Designing a minibinder against a GrxA-family glutaredoxin

A proline stands out on the surface of this target, a GrxA-family glutaredoxin, between the cysteine and tyrosine that begin its CPYC redox motif. Around it lie a proline-glycine loop and several positively charged side chains.

Target sequence: MYAVIFGRPGCPYCVRAKELAEKLTEERDDFNYRYVDIHAEGISKDDLSKTVGKPVETVPQIFLDEKHIGGCTDFEAYAREHLFQ

Starting binder, 90 residues long: SKKIIEKVKEKVKERAKNLTEDEEEFLDDFILIVKYELKKGKDFLFDFTLEDFYNGYKESGEYSEEEIKEMFKKFDMEELMKEVKEIANQ

Every structure and binding outcome here is a computer prediction, and none comes from an experiment.

At the start, binder helix 2 lays D29, L32, I33 and Y36 against the target between G10 and K18, while its E25 and D29 pair with target R16. Binder F48, in a loop, covers target P9 and G10. From helix 3, Y57 meets target G10 and P12, E59 meets target R8, K45 and V59, and S60 meets target C11 and Y13. In the following loop, E62 rests on target Y13.

Each mutant is made from the current lead, initially the starting binder, and compared with it. Replacements always refer to binder residues.

Problem 1. What do K3N, L32E and Y57N do together?

Solution. Predicted binding is weaker. Binder L32 lay against target V15 and R16, whereas glutamate only grazes V15. N57 keeps the tyrosine's backbone hydrogen bond to target G10 and its contact with P12, and position 3 is off the interface. Lost nonpolar packing is a plausible cause.

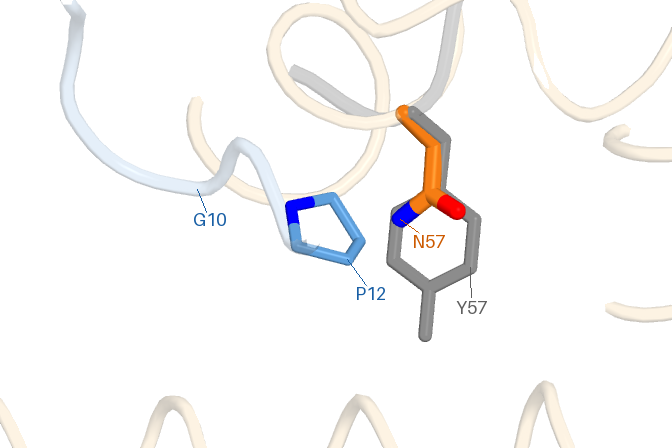
Y57N beside target G10 and P12, with the old side chain gray, the new one orange and target residues blue. Only one of the repeated predictions is pictured each time, with dashes for its possible hydrogen bonds; the text counts only contacts that most of the models share.

Problem 2. How does the binder fare with L32W, S60L, G61T and E62F?

Solution. It is predicted to bind far more weakly, and cannot be placed reliably on the target. All four side chains grow. Binder S60 sat against target C11 and hydrogen-bonded to the Y13 backbone, which a leucine side chain cannot do, so crowding and a lost bond may contribute.

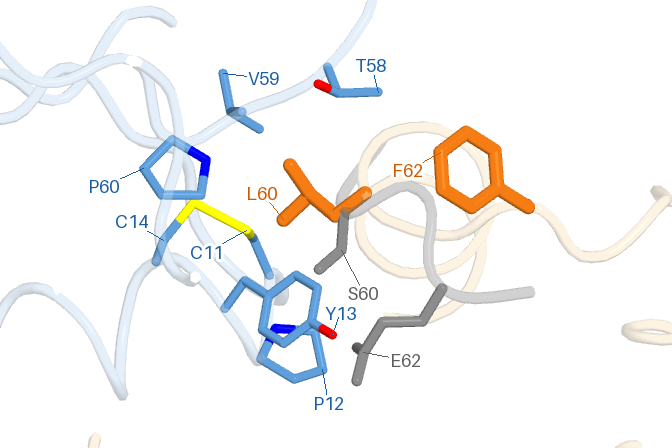
S60L and E62F overlaid on the lead's pose, near target C11, P12 and Y13.

Problem 3. What follows from Y36G, K40L, K42E and D52K?

Solution. Much weaker binding is predicted, with no dependable pose. Glycine removes the ring that covered target V15 and K18 and may loosen helix 2. Binder K52 could also be repelled by nearby target R8.

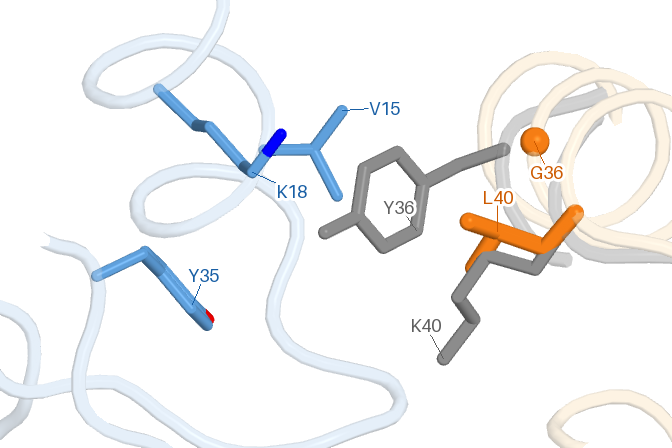
Y36G and K40L overlaid on the lead's pose, near target V15, K18 and Y35.

Problem 4. Where do Y36L, E59I and G61H take the design?

Solution. Predicted binding becomes far weaker. Binder I59 keeps the backbone hydrogen bond to target V59 but cannot form the salt bridges to R8 and K45. Binder L36 no longer reaches target K18, and H61 settles on target P12 and Y13 as binder E62 leaves Y13. The added packing apparently cannot make up for the lost charge pairing.

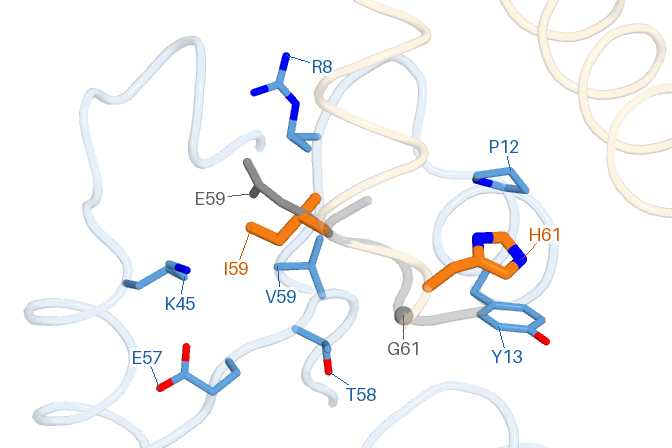
E59I and G61H among target R8, P12, Y13, K45 and V59.

Problem 5. What is the effect of K2N, E59D and E62Q?

Solution. Predicted binding is stronger, and this mutant becomes the current lead. Binder D59 retains the salt bridges to target R8 and K45 and the backbone bond to V59. Q62 still rests on target Y13, and N2 is away from the site. The unchanged contacts do not explain the gain, though a shorter acid may hold its charge in place with less flexibility to lose.

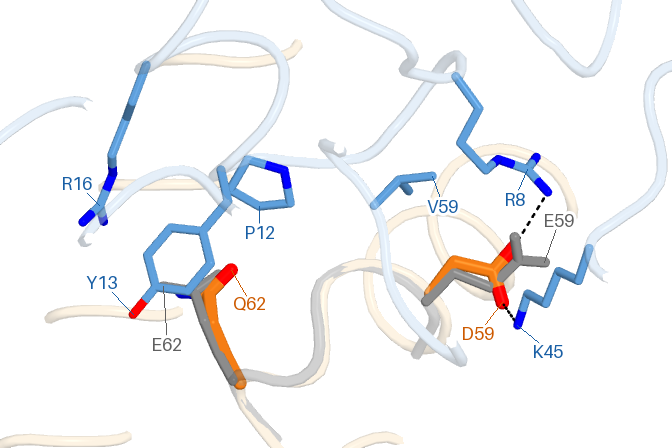
E59D and E62Q with target R8, Y13, K45 and V59.

Problem 6. How do Y36I, Y57A and D59E compare with the current lead?

Solution. They give far weaker predicted binding. Binder I36 touches target V15 but not K18, while A57 and E59 keep their positions' partners. Elsewhere, binder I33 and S60 leave target C11, the bond to the target Y13 backbone passes from S60 to Q62, and binder F53 meets target G10. Removing two aromatic rings may have shifted how the helices sit.

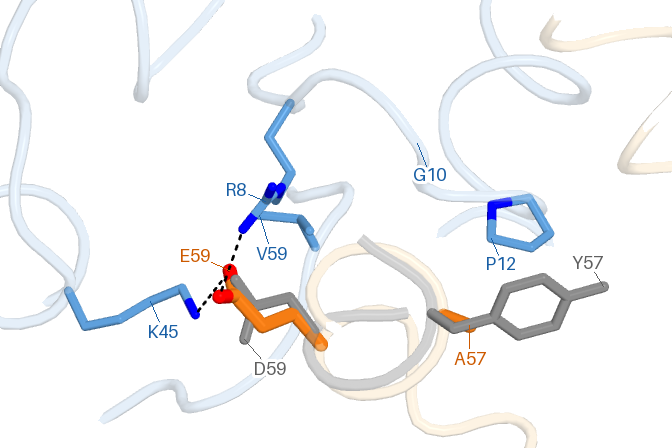
D59E and Y57A with target R8, G10, P12 and K45.

Problem 7. What happens with D52F, D59N and S60Y?

Solution. Computed binding is much weaker, and the binder's placement is uncertain. Asparagine lacks the charge that paired with target R8 and K45, and tyrosine probably needs more room than serine had beside target C11.

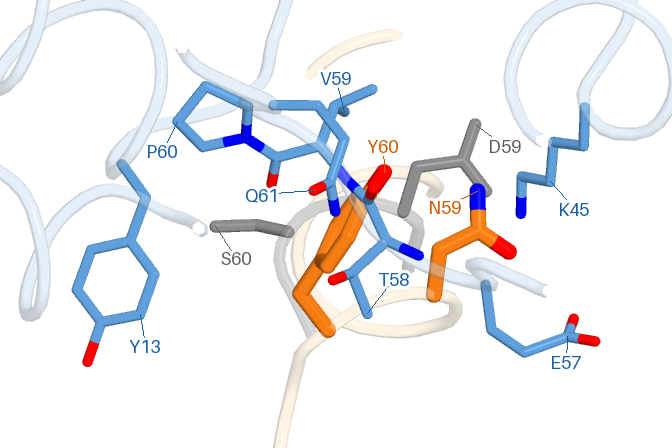
S60Y and D59N overlaid on the lead's pose, near target Y13, K45 and V59.

Problem 8. What comes of combining Y36I, E37F and S60F?

Solution. The prediction is far weaker binding, without a settled pose. Binder E37 only brushed target P9, but Y36 and S60 were firmly engaged. A phenyl ring at 60 has no hydroxyl to offer the target Y13 backbone and may clash there.

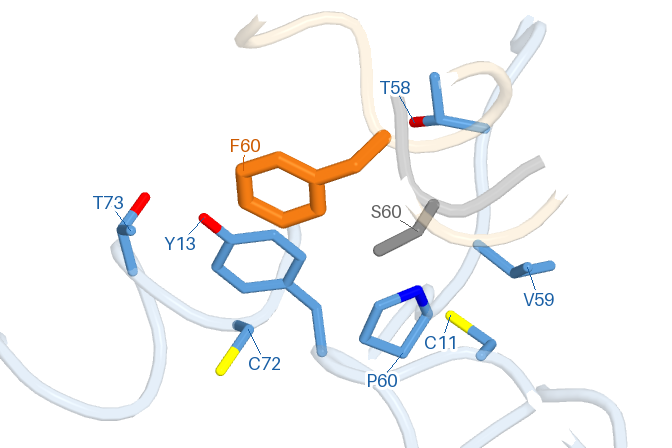
S60F with target C11, Y13, T58 and V59.

Problem 9. How does the design respond to D52N, N55S and D59R?

Solution. Predicted binding weakens sharply, and no trustworthy complex emerges. Helix 3 loses two acids and gains an arginine where it faced target R8 and K45, which likely turns attraction into repulsion.

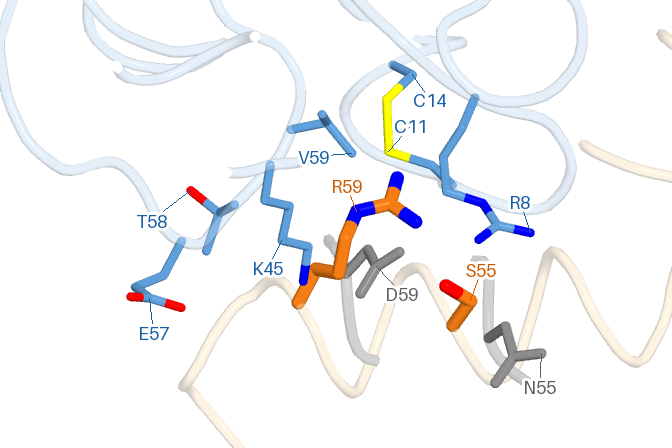
D59R and N55S overlaid on the lead's pose, near target R8, K45 and V59.

Problem 10. What about L32R, D52S, F53S and D59E?

Solution. Binding is predicted to be far weaker, with the pose unresolved. Arginine replaces a leucine that lay on target V15, bringing positive charge near target R16. Binder F53 scarcely reached the target, but its ring may support the fold. Glutamate at 59 docked in earlier designs, so it is unlikely to be the whole cause.

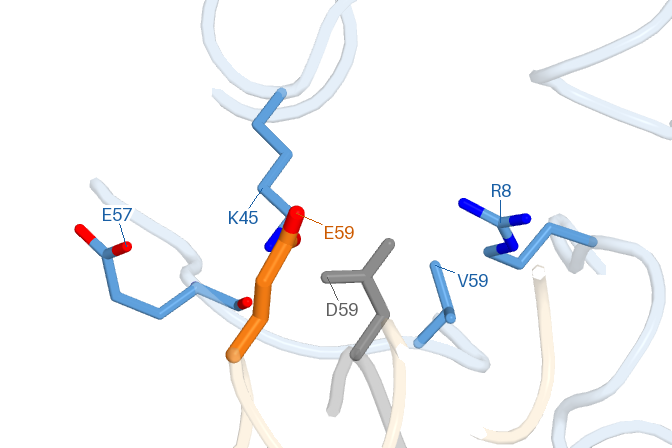
D59E overlaid on the lead's pose, near target R8, K45 and V59.

Problem 11. What do F48Y, N55S and D59N change?

Solution. They leave predicted binding much weaker and the docking uncertain. Binder position 59 loses its charge opposite target R8 and K45, and the ring over target P9 and G10 gains a hydroxyl that may be hard to bury. These effects cannot be separated here.

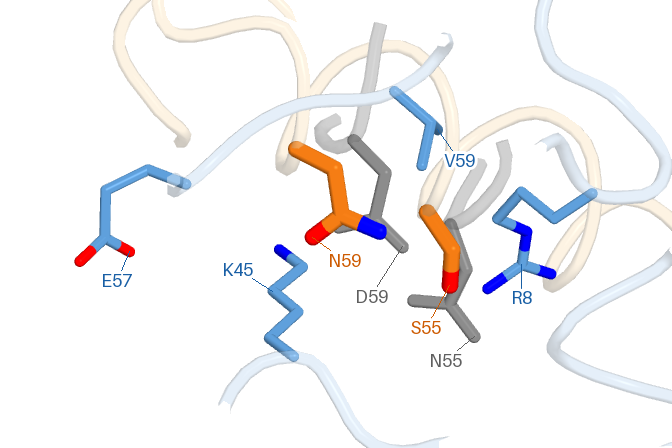
D59N and N55S overlaid on the lead's pose, near target R8, K45 and V59.

Problem 12. How does a mutant with I33V, Y36D, N55D and K58L perform?

Solution. Stronger binding is predicted, and all four replacements enter the current lead. Binder D36 keeps contact with target V15 and adds a salt bridge to K18, while binder K39 now pairs with target E19. V33 stays on target G10 and P12, though it and binder S60 no longer lie against C11. D55 only skims target R8, and L58 has no lasting partner. The new charge pairs along helix 2 are the likeliest explanation.

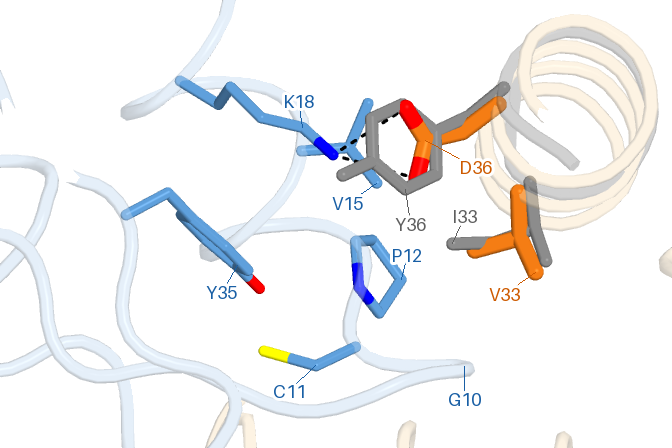
I33V and Y36D with target G10, P12, V15 and K18.

Problem 13. What results from L38D, Y63F and A88L?

Solution. This mutant has stronger predicted binding and takes over as the current lead. None of these positions, in helix 2, a loop and helix 5 respectively, holds a target contact before or after. Binder S60 does regain its contact with target C11, so the benefit may be indirect, through the binder's own shape.

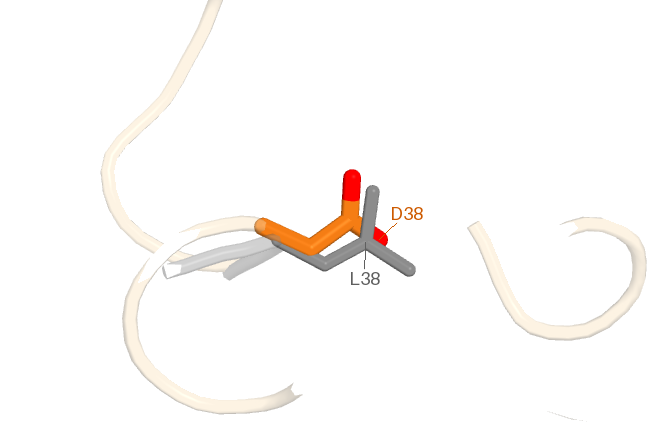
L38D, with no target residue close enough to be drawn.

Problem 14. Where do L32V, E37M, F53Q and D55L leave the binder?

Solution. Its predicted binding is weaker. V32 keeps target V15 and R16 but loses P12, and M37 stays clear of the target. Binder Q53 bonds to the target G10 backbone as binder Y57 loses its own bond there, and S60 leaves target C11. Binder L55, F44 and D29 gain interactions with target R8, P9 and R16 respectively, but binder K40 approaches the like-charged target K18. The losses and repulsion seem to outweigh the additions.

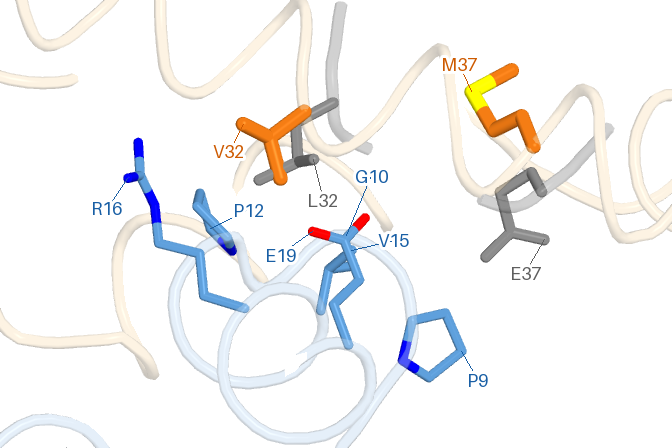
L32V and E37M with target P9, P12, V15 and R16.

Problem 15. What is the outcome of V33I, D36E and L58K?

Solution. Modelled binding is far weaker. Binder E36 still pairs with target K18, K58 has no lasting partner, and I33 reaches target C11 again. Binder S60, however, loses its contact with C11 and its bond to the target Y13 backbone. Longer side chains on helix 2 may nudge helix 3 out of position.

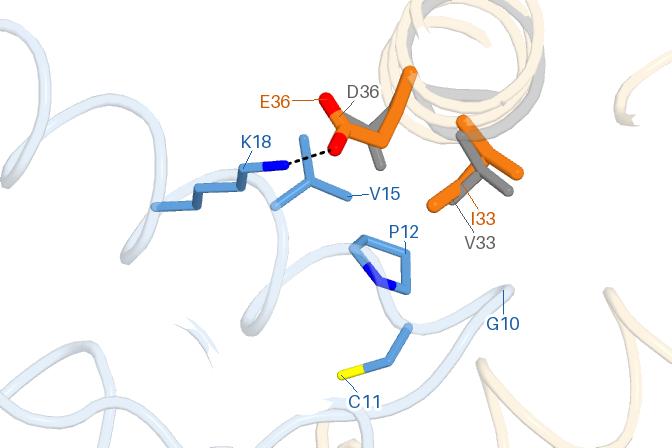
V33I and D36E with target G10, C11, P12, V15 and K18.

Problem 16. How do E37M, F53Q, G56Q and Y57L affect the design?

Solution. They weaken predicted binding greatly, leaving no credible pose. Binder G56 lay just off the target stretch from R8 to P12, where a glutamine may not fit. Y57L also removes the ring that rested on target P12.

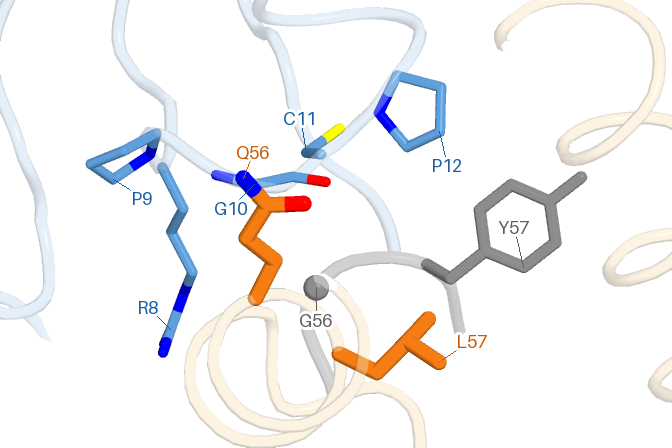
G56Q and Y57L beside target R8, P9, G10, C11 and P12.

Problem 17. What happens when V33H, D52Q, S60L and G61S come together?

Solution. Far weaker binding is computed, and the binder has no clear placement. Histidine is larger and more polar than the valine that fitted against target G10 and P12, while leucine swaps serine's hydroxyl for bulk beside target C11. Either could obstruct a close approach.

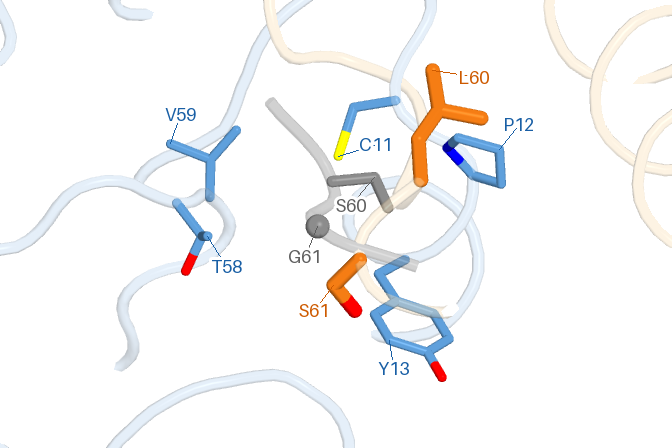
S60L and G61S overlaid on the lead's pose, near target C11, Y13 and T58.

Problem 18. What should we expect from E6N, L32I and L88A?

Solution. Predicted binding is much weaker, with no reliable pose. Of these positions only L32 touched the target, at P12, V15 and R16. Isoleucine branches nearer the backbone and may fit less well, or the distant replacements may disturb the fold. The contacts alone do not explain so large a drop.

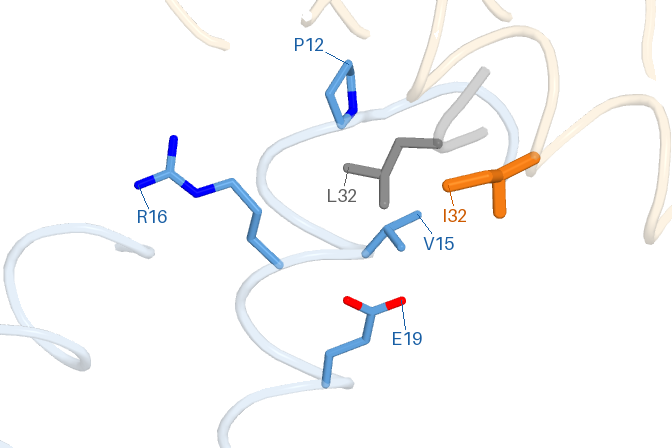
L32I overlaid on the lead's pose, near target P12, V15 and R16.

Problem 19. How do D36P, E37K and D52T play out?

Solution. The mutant is predicted to bind far more weakly. Proline gives up the contacts with target V15 and K18 and probably distorts helix 2. Binder K37 replaces K39 as the partner of target E19, T52 meets target P9 as binder F48 leaves it, and Y57 loses its backbone bond to target G10.

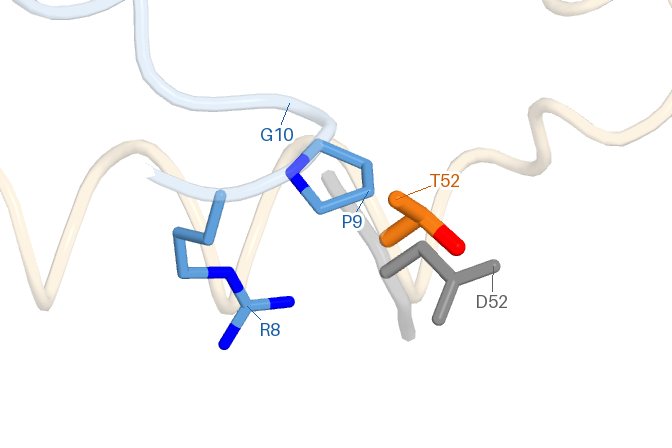
D52T beside target R8, P9 and G10.

The best design overall is mutant 13, with a confidently modelled interface and far stronger predicted binding than the start. It carries K2N, I33V, Y36D, L38D, N55D, K58L, E59D, E62Q, Y63F and A88L.

Final sequence: SNKIIEKVKEKVKERAKNLTEDEEEFLDDFILVVKDEDKKGKDFLFDFTLEDFYDGYLDSGQFSEEEIKEMFKKFDMEELMKEVKEILNQ

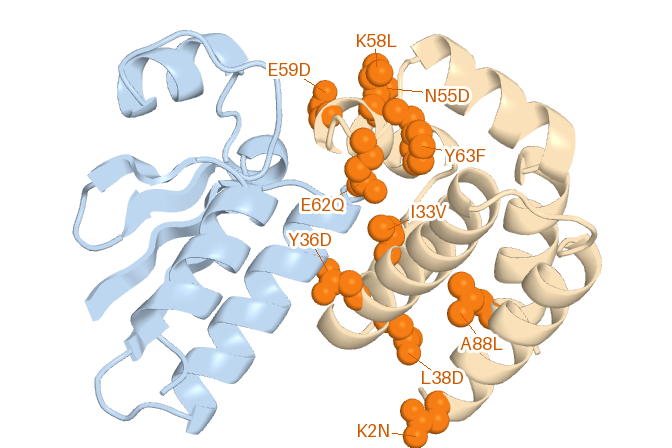
The whole final complex, with the target pale blue, the binder pale orange and side chains that differ from the start as orange spheres.

For this target, the predictions favor close nonpolar packing flanked by matched charges. Binder L32, V33 and Y57 surround target P12 together with D29, and binder F48 covers target P9 and G10. On one flank they favor aspartate at binder position 59, facing target R8 and K45. On the other they favor aspartate at 36 facing target K18 and lysine at 39 facing target E19. A small hydrogen-bonding serine at binder position 60 suits the space by target C11 and the Y13 backbone, with binder Q62 resting on Y13.

The predictions argue against bulk at binder positions 56 and 60, a neutral or positive residue at 59, glycine or proline at 36, and exchanging the leucine at 32. Because every mutant combines several replacements, these preferences are inferred from patterns, and none is established for a single residue alone.